Designing a minibinder against a Microcystis sulfotransferase family protein

The target, possibly one domain of the full protein: MLISYKYNFLFIHNPKVAGSSLEKSMRKIILNDWEYFNYKIDWVLGRINFRLGNKVNLRNYLYSDPMGWVYDSFKFPQGYLNPHPSALEVKNLIGQDKYNELFKFAFVRNPWDLEVSMYKYLCWRKLHPLHHVVRAMSFEEYIYWKAQKGMGLQKRFLADKNGEIILDFIGRFETLQKDYEKILELLKLPEVKLPIVNQNHQRQRDYRSYYNEETKNIISEHLKEDIELFGYSF

The starting binder, 82 residues long: MDDFDFDEILDKYMEKLYQKQLKKAKKSGSLSDIKKLVRIYYDREVDEDEDFSKEQEKELLKIMFNFILDVLKEIKKEEEEE

This is the structural model for those sequences.
């Protein structure tokens, strides 16, 4: 999640929709050289503290202004680590008046592609709590397992308690650069090219190969609300 | 081998380096061993494409050194209480 009161925006970072690349790009636009450096100090110290067993209170070592609302997950006032707060969680934290003043945006991804991306990530990421469970599964087994445990909607990050979208702009992973340029234009920020990720290009083309008719239909049924709301097809 | 396999191999290697140098720095307490630990963390956690000035790099290394000293003091306190 990234918030800037100076540039009047809130970015809600859904998992696996290129949000880390977008946040890095936007931080370099909105921060001067020393503000960016101070953010990097806090990030590096947080990583060191984590690797060494969380021995110190990071609030005593902050170099960036936490009230300046350049958030990452370890700076939340509640002191918990949440890299992906929902729009409603942010609204409740900062208050309705402040939330309403911001230009609010997020990105969404094709649900069939997103599940493949998540499966491959969990198979690769050794430090993830689910790594050893998921790496022992085929993709078909993974989809059955998730269907039994429940599948999370992307809409959950973007809506209020009544299911109403509380964002001003929803971009698409499939048109990432085009939608990002439109957001920058609306914010009156400089146009910037995101790095092209060859793995993401290959995975978009390959995601259909992971499915059979049954697993395709499981996604269609469990994630129907996202598919219809965002206008996706297989 | 794809990019994910290479990153996994690198992460395992870097973790081994962290633990080896951490053990050495905890045992010796020497400035030299702590500086080596700081360099390993810098090389891992700061992207090669970061465009930091020479002044910024020097400042970050100093901050990391003092931070790692504080963390090592806390580890030592916990070990002494056990």
């Amino acid at each position: 999640m990234l918030i800037s009161y100076k540039y009047n925006f809130l970015f809600i970072h859904n998992p696996k929709v290129a949000g880390s690349s977008l946040e890095k790009s936007m931080r370099k636009i909105i921060l001067n050289d020393w503000e960016y450096f101070n953010y990097k100090i806090d990030w590096v110290l947080g990583r060191i503290n984590f690797r060494l067993g969380n021995k110190v209170n990071l609030r005593n070592y902050l170099y960036s202004d936490p009230m300046g609302w350049v958030y990452d997950s370890f700076k939340f006032p509640q002191g918990y680590l949440n890299p992906h707060p929902s729009a409603l969680e942010v609204k409740n934290l900062i208050g309705q008046d402040k939330y309403n003043e911001l230009f609010k945006f997020a990105f969404v991804r094709n649900p069939w592609d997103l599940e493949v991306s998540m499966y491959k990530y969990l198979c690769w990421r050794k430090l993830h709590p689910l790594h050893h469970v998921v790496r022992a599964m085929s993709f078909e087994e993974y989809i059955y397992w998730k269907a039994q445990k429940g599948m999370g909607l992307q809409k959950r990050f973007l809506a209020d308690k009544n299911g109403e979208i509380i964002l001003d702009f929803i971009g698409r992973f499939e048109t990432l650069q085009k939608d990002y340029e439109k957001i920058l234009e609306l914010l009156k920020l400089p146009e910037v090219k995101l790095p092209i990720v060859n793995q993401n290009h290959q995975r978009q083309r390959d995601y259909r190969s992971y499915y059979n008719e049954e697993t395709k239909n499981i996604i269609s049924e469990h994630l129907k609300e996202d598919i219809e709301l965002f206008g996706y097809s297989f | 081998m794809d990019d994910f396999d290479f990153d996994e191999i690198l992460d395992k290697y870097m973790e081994k380096l962290y633990q080896k140098q951490l053990k050495k720095a905890k045992k010796s307490g020497s400035l030299s061993d702590i500086k080596k630990l700081v360099r390993i963390y810098y090389d891992r956690e700061v992207d090669e494409d970061e465009d930091f000035s020479k002044e910024q790099e020097k400042e970050l290394l100093k901050i990391m050194f003092n931070f790692i000293l504080d963390v090592l003091k806390e580890i030592k306190k916990e070990e002494e209480e056990e």

The binder's three helices meet a largely hydrophobic stretch of the target running from Tyr36 to Tyr63, with Phe37, Ile41, Leu45, Ile48 and Leu52 lying among the positively charged Lys40, Arg47, Arg51 and Lys55. Every structure and every effect on binding here is a computed prediction, not a measurement. Each round alters the template, the best design so far.

What do F4M in the opening loop and E8W in helix 1 do to the starting design?

Result: Predicted binding is essentially unchanged. Neither position had a steady contact. Met4 now meets target Phe157, and Trp8 meets target Phe50, Tyr80 and Leu81, but the added packing brings no evident benefit. The template stays.

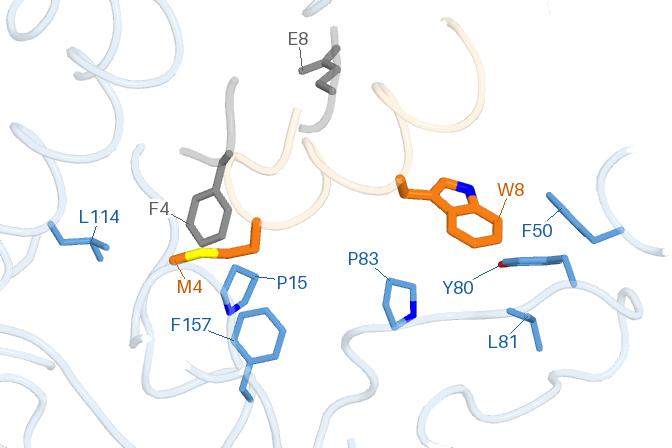
F4M and E8W near target Phe50, Tyr80, Leu81 and Phe157, with old side chains gray, new ones orange and target residues blue. Here and below, any dashes link polar atoms that lie close in one sampled model; the description keeps to bonds found in a majority of the models.

How does the binder respond to Y18G in helix 1 with D70K and V71R in helix 3?

Result: The modelled interface holds level, so the template remains. Gly18 gives up target Arg51, Lys70 loses the hydrogen bond to target Tyr61, and Arg71 keeps only target Leu52. Binder Phe4 reaches target Leu130, Trp145 and Lys149, perhaps compensating.

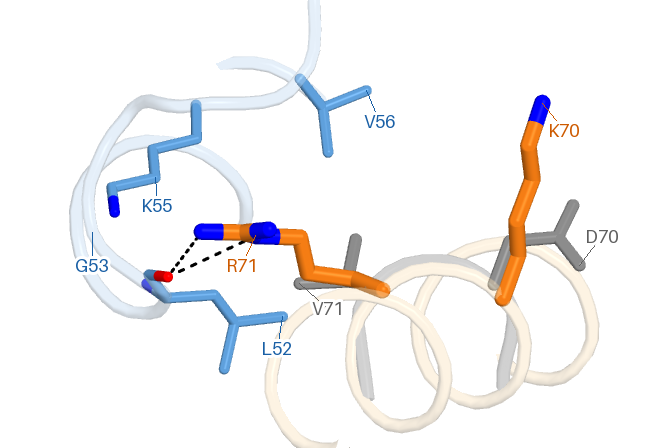
V71R and D70K beside target Leu52, Lys55 and Val56.

What about E50L, in the loop before helix 3, with V71M?

Result: Predicted binding is reduced, and the pair is dropped. Leucine cannot reproduce Glu50's hydrogen bond to target Tyr36 or its salt bridge with target Lys40, a plausible cost. Met71 keeps valine's partners and adds target Asn49.

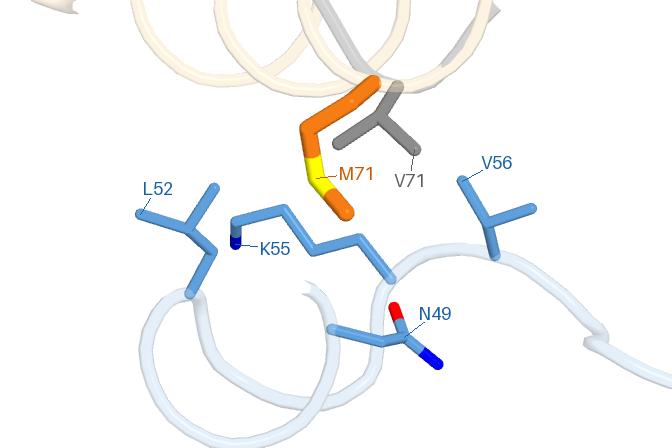
V71M among target Asn49, Leu52, Lys55 and Val56.

What follows from F4D, K12E and V46I?

Result: There is no real change in predicted binding, or in the template. Glu12 gains a salt bridge with target Lys126, while Asp4 and Ile46 only graze the target. An extra charge pair need not pay.

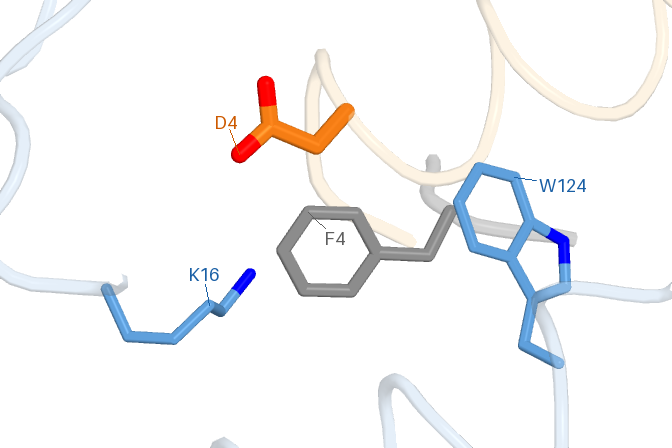
F4D near target Lys16 and Trp124.

How do I63M and I75R, both in helix 3, fare?

Result: The modelled interface deteriorates sharply, and both are discarded. Met63 retains target Ile41 and Tyr63 but loses Leu45, so branched isoleucine may fit better. Arg75 trades packing against target Lys55 for a hydrogen bond to the target's Leu52 backbone. Either could be responsible.

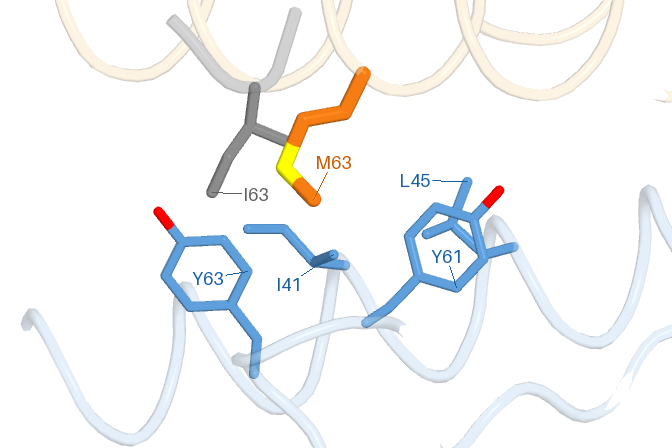
I63M with target Ile41, Leu45, Tyr61 and Tyr63.

What happens with F4M, I63E and F67Y?

Result: Predicted binding is greatly reduced, and the variant is set aside. It cannot be placed reliably on the target. Binder Ile63 and Phe67 both lay against target Leu45 and other largely nonpolar residues, where a charge or hydroxyl is probably costly to bury.

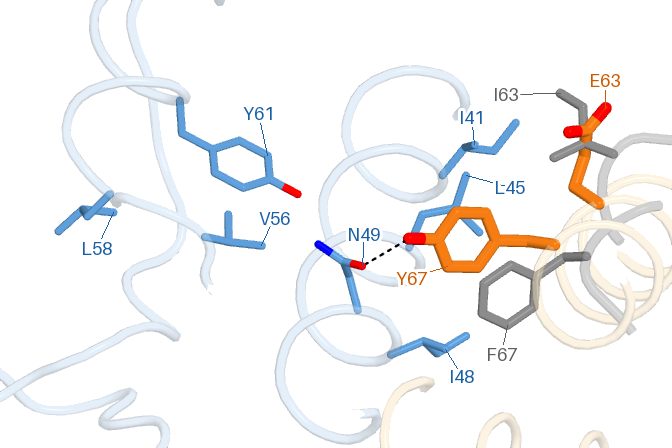
F67Y and I63E with target Ile41, Leu45, Ile48 and Tyr61.

And with E8D, R44M and E55M, one in each helix?

Result: The modelled interface deteriorates severely, leaving the template in place. No dependable pose emerges, and the old contacts do not explain why: Glu8 and Glu55 had no steady partners, and Arg44 sat near the like charge of target Arg51.

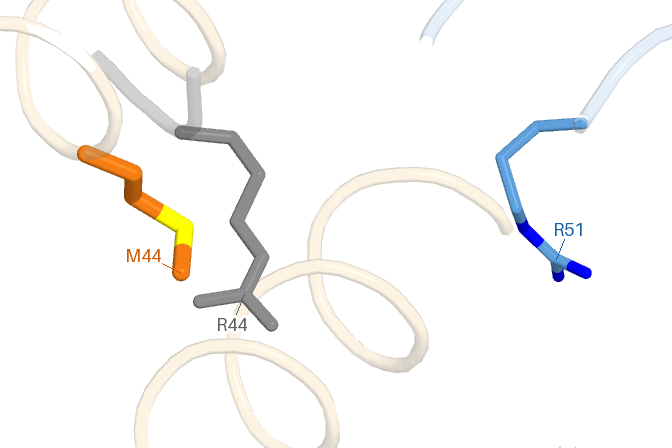
R44M near target Arg51.

What comes of Y41F and R44Y in helix 2?

Result: The modelled interface improves, and this becomes the template. Phe41 keeps tyrosine's packing against target Ile48, Arg51 and Leu52. Tyr44 removes the positive charge near target Arg51, packs against target Leu127 and hydrogen-bonds to its backbone. Since Met44 also removed the charge, the new attachment may matter more, though neither substitution is tested alone.

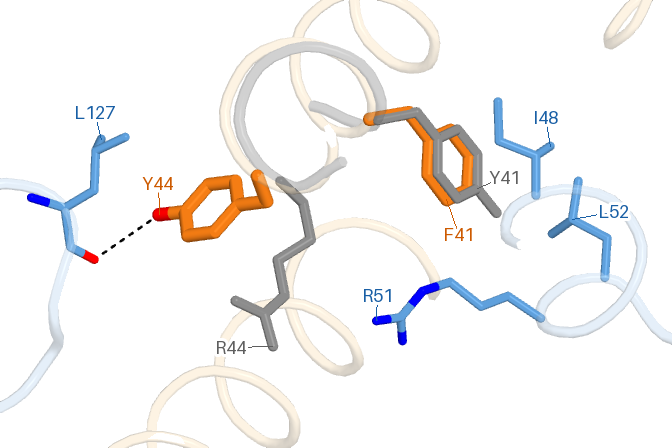
Y41F and R44Y with target Ile48, Arg51, Leu52 and Leu127.

How does this template take D3M, E45L and E78R?

Result: Predicted binding stays about the same, and none is kept. Leu45 forfeits salt bridges with target Arg47 and Arg51, and Arg78 puts a like charge beside target Lys55, formerly a salt-bridge partner. Met3 gains packing on target Pro15, Lys16, Met118 and Tyr121, possibly offsetting those losses.

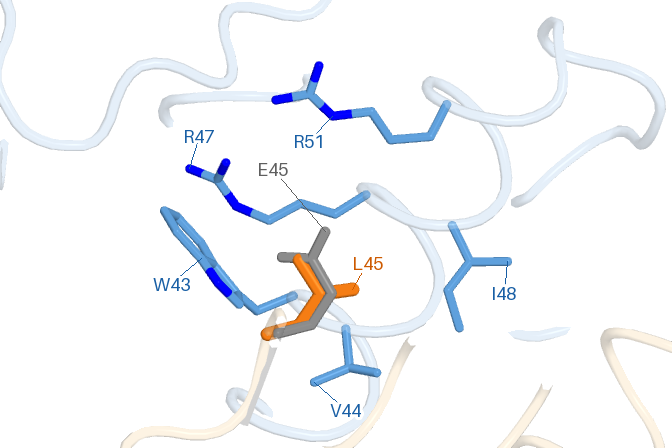
E45L beside target Val44, Arg47, Ile48 and Arg51.

What is the effect of D7P in helix 1 and L60I in helix 3?

Result: Predicted binding is reduced, so the template stands. Pro7 loses aspartate's hydrogen bond to target His84, and binder Phe4 leaves target Trp145 and Lys149. Ile60 still touches target Phe37 but no longer Ile41, suggesting that leucine's shape reaches further here.

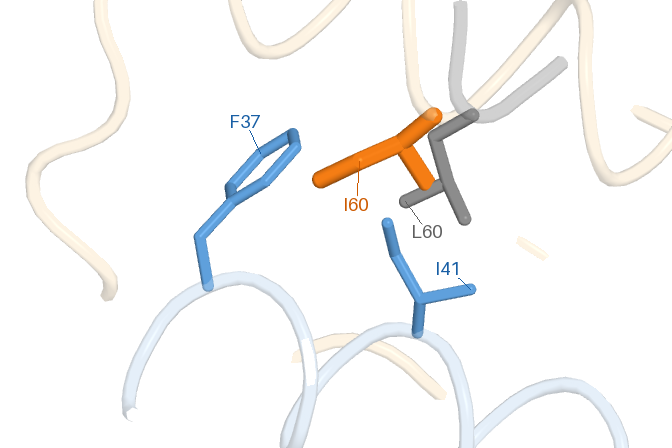
L60I beside target Phe37 and Ile41.

Where do D3F, F4L and M14Y take the design?

Result: Predicted binding is improved, and all three enter the template. Asp3 only brushed target Lys149, whereas Phe3 lies against target Gly150, Met151, Gly152 and Arg156. Leu4 keeps target Trp145 and Lys149, adds Lys146, and forms a backbone hydrogen bond with Gly150. Tyr14, like methionine, rests on target Arg51. The binder's N-terminus appears better seated on this second patch.

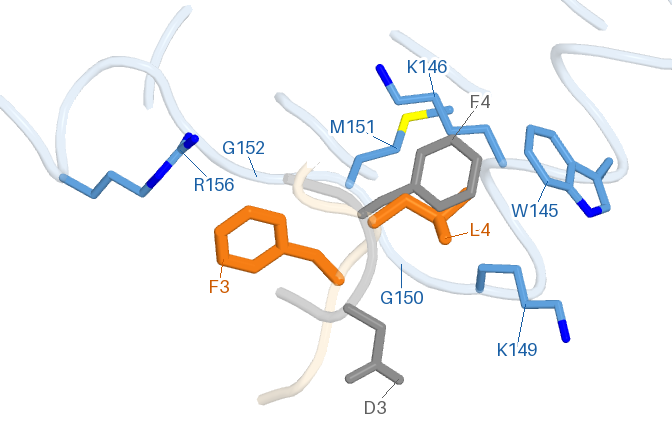
F4L and D3F with target Trp145, Lys149, Gly150, Met151 and Arg156.

What do D5E in the opening loop and F67D in helix 3 bring?

Result: The modelled interface deteriorates greatly, and both are rejected. Position 5 makes little contact either way. Asp67 hydrogen-bonds to target Asn49 and keeps Leu45, but abandons Ile48, Val56, Leu58 and Tyr61. The binder shifts, probably because a small, charged side chain cannot fill the ring's hydrophobic seat.

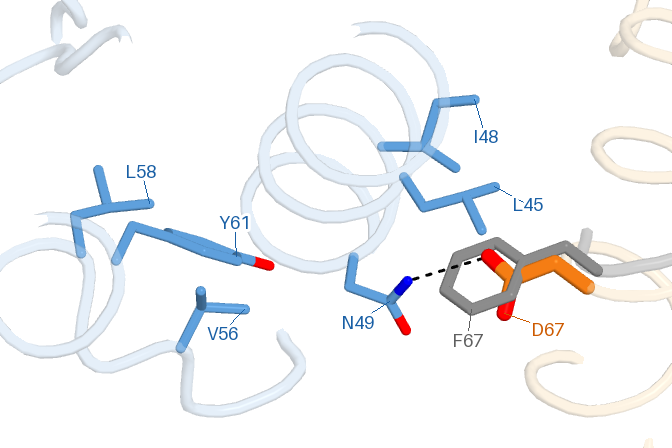
F67D among target Leu45, Ile48, Asn49, Val56, Leu58 and Tyr61.

How about D11R in helix 1 with D70K?

Result: Predicted binding is reduced, and neither is retained. Arg11 loses aspartate's salt bridge with target Arg51, while Lys70 touches target Tyr61 without the former hydrogen bond. D70K was tolerated earlier in different company, which tentatively points to position 11.

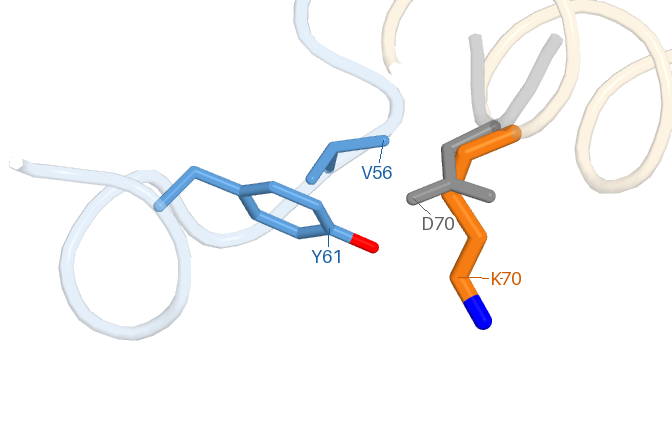
D70K near target Val56 and Tyr61.

What do E45K, L60P and D70E do together?

Result: The modelled interface deteriorates drastically, and the template is kept. With no trustworthy pose, we can only infer causes. Lys45 reverses a charge that paired with target Arg47 and Arg51, and proline may disrupt helix 3 where Leu60 met target Phe37 and Ile41.

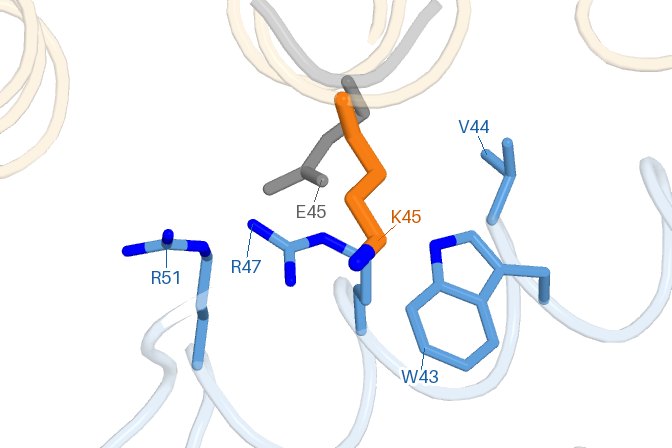
E45K, laid onto the template's pose, near target Val44, Arg47 and Arg51.

What of the neighboring substitutions E45R and V46H?

Result: Predicted binding is reduced, so neither goes forward. Arg45 keeps target Val44 but loses both salt bridges, and His46 lacks even valine's slight contact. The target's Arg47 and Arg51 probably disfavor another positive charge.

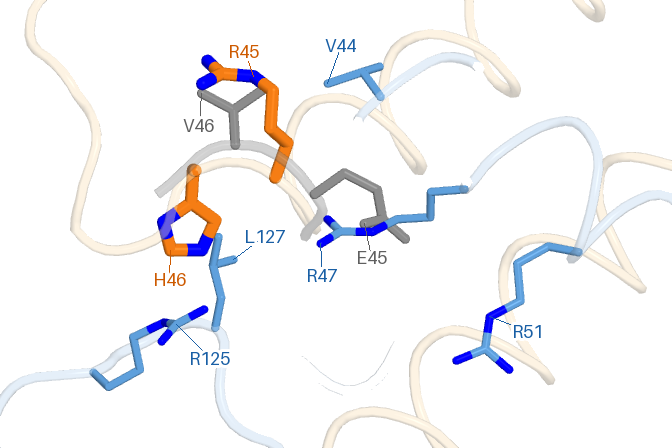
E45R and V46H near target Val44, Arg47 and Arg51.

How does the template handle F3L, E45S and D49A?

Result: The modelled interface deteriorates markedly, and the set is dropped. Leu3 leaves phenylalanine's patch and merely skims target Lys149, while binder Phe6 loses target Tyr142 and Trp145. Ser45 lacks the salt bridges. New backbone hydrogen bonds from Ser45 to target Lys40 and Ala49 to target Lys24 apparently cannot compensate.

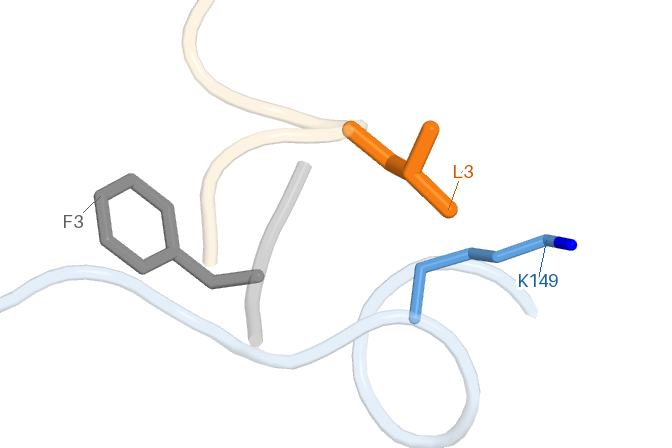
F3L near target Lys149.

What happens with F3D and Y14F?

Result: Predicted binding is reduced, and the template stays. Phe14 still rests on target Arg51, but Asp3 only grazes the target's Gly150 to Gly152 loop and loses Arg156. The missing ring at position 3 is the likelier cause.

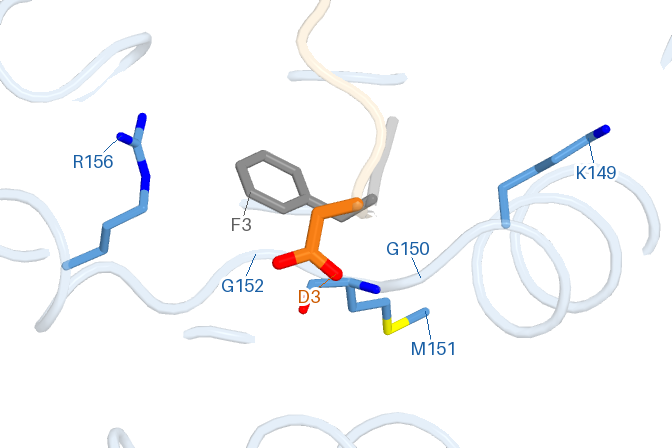
F3D beside target Gly150, Met151, Gly152 and Arg156.

What results from Y13K, Y44V and F67M, one per helix?

Result: Predicted binding is greatly reduced, and none is adopted. Lys13 loses target Pro129, Val44 loses target Leu127, and Met67 keeps most of phenylalanine's partners but not target Leu58. The binder shifts, and its Phe3 leaves the target's Gly150 loop. With three rings removed together, blame cannot be divided.

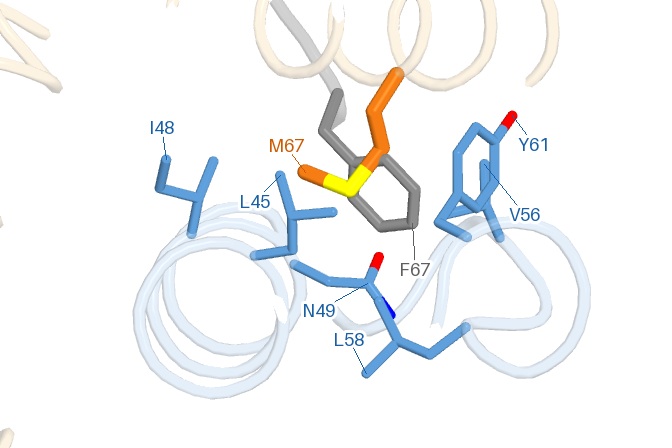
F67M among target Leu45, Ile48, Val56, Leu58 and Tyr61.

The best design carries D3F, F4L, M14Y, Y41F and R44Y. Its modelled interface is confidently placed and much improved over the start.

Its sequence: MDFLDFDEILDKYYEKLYQKQLKKAKKSGSLSDIKKLVRIFYDYEVDEDEDFSKEQEKELLKIMFNFILDVLKEIKKEEEEE

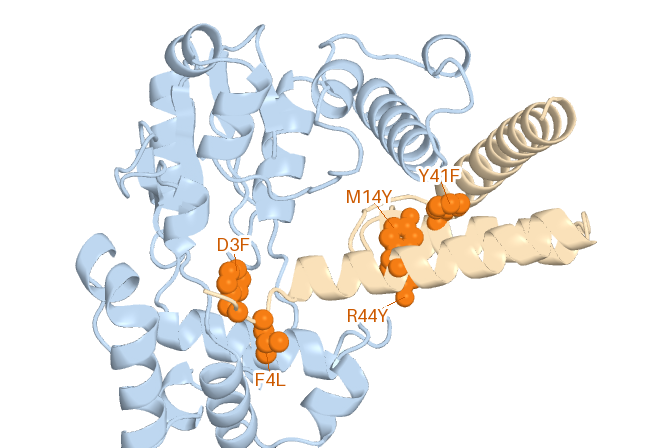
The final complex, with the target pale blue, the binder pale orange and side chains that differ from the start as orange spheres.

What, then, does this target want? The predictions favor a hydrophobic face on binder helix 3: Leu60 against target Phe37 and Ile41, Ile63 against target Ile41 and Leu45, and Phe67 between target Leu45, Ile48 and Tyr61. They also favor a second attachment, with binder Phe3 on the target's Gly150 loop, Leu4 and Phe6 against target Trp145, and Tyr44 at target Leu127.

Around these, the predictions lean toward acidic binder residues at 11 and 45, facing target Arg51, and at 50, facing target Lys40, although one variant tolerates Leu45. They disfavor positive charge at 11 or 45, polar replacements at 63 or 67, proline at 7 or 60, and loss of the rings at 3, 44 or 67. Because the substitutions come in groups, each single-position preference remains an inference.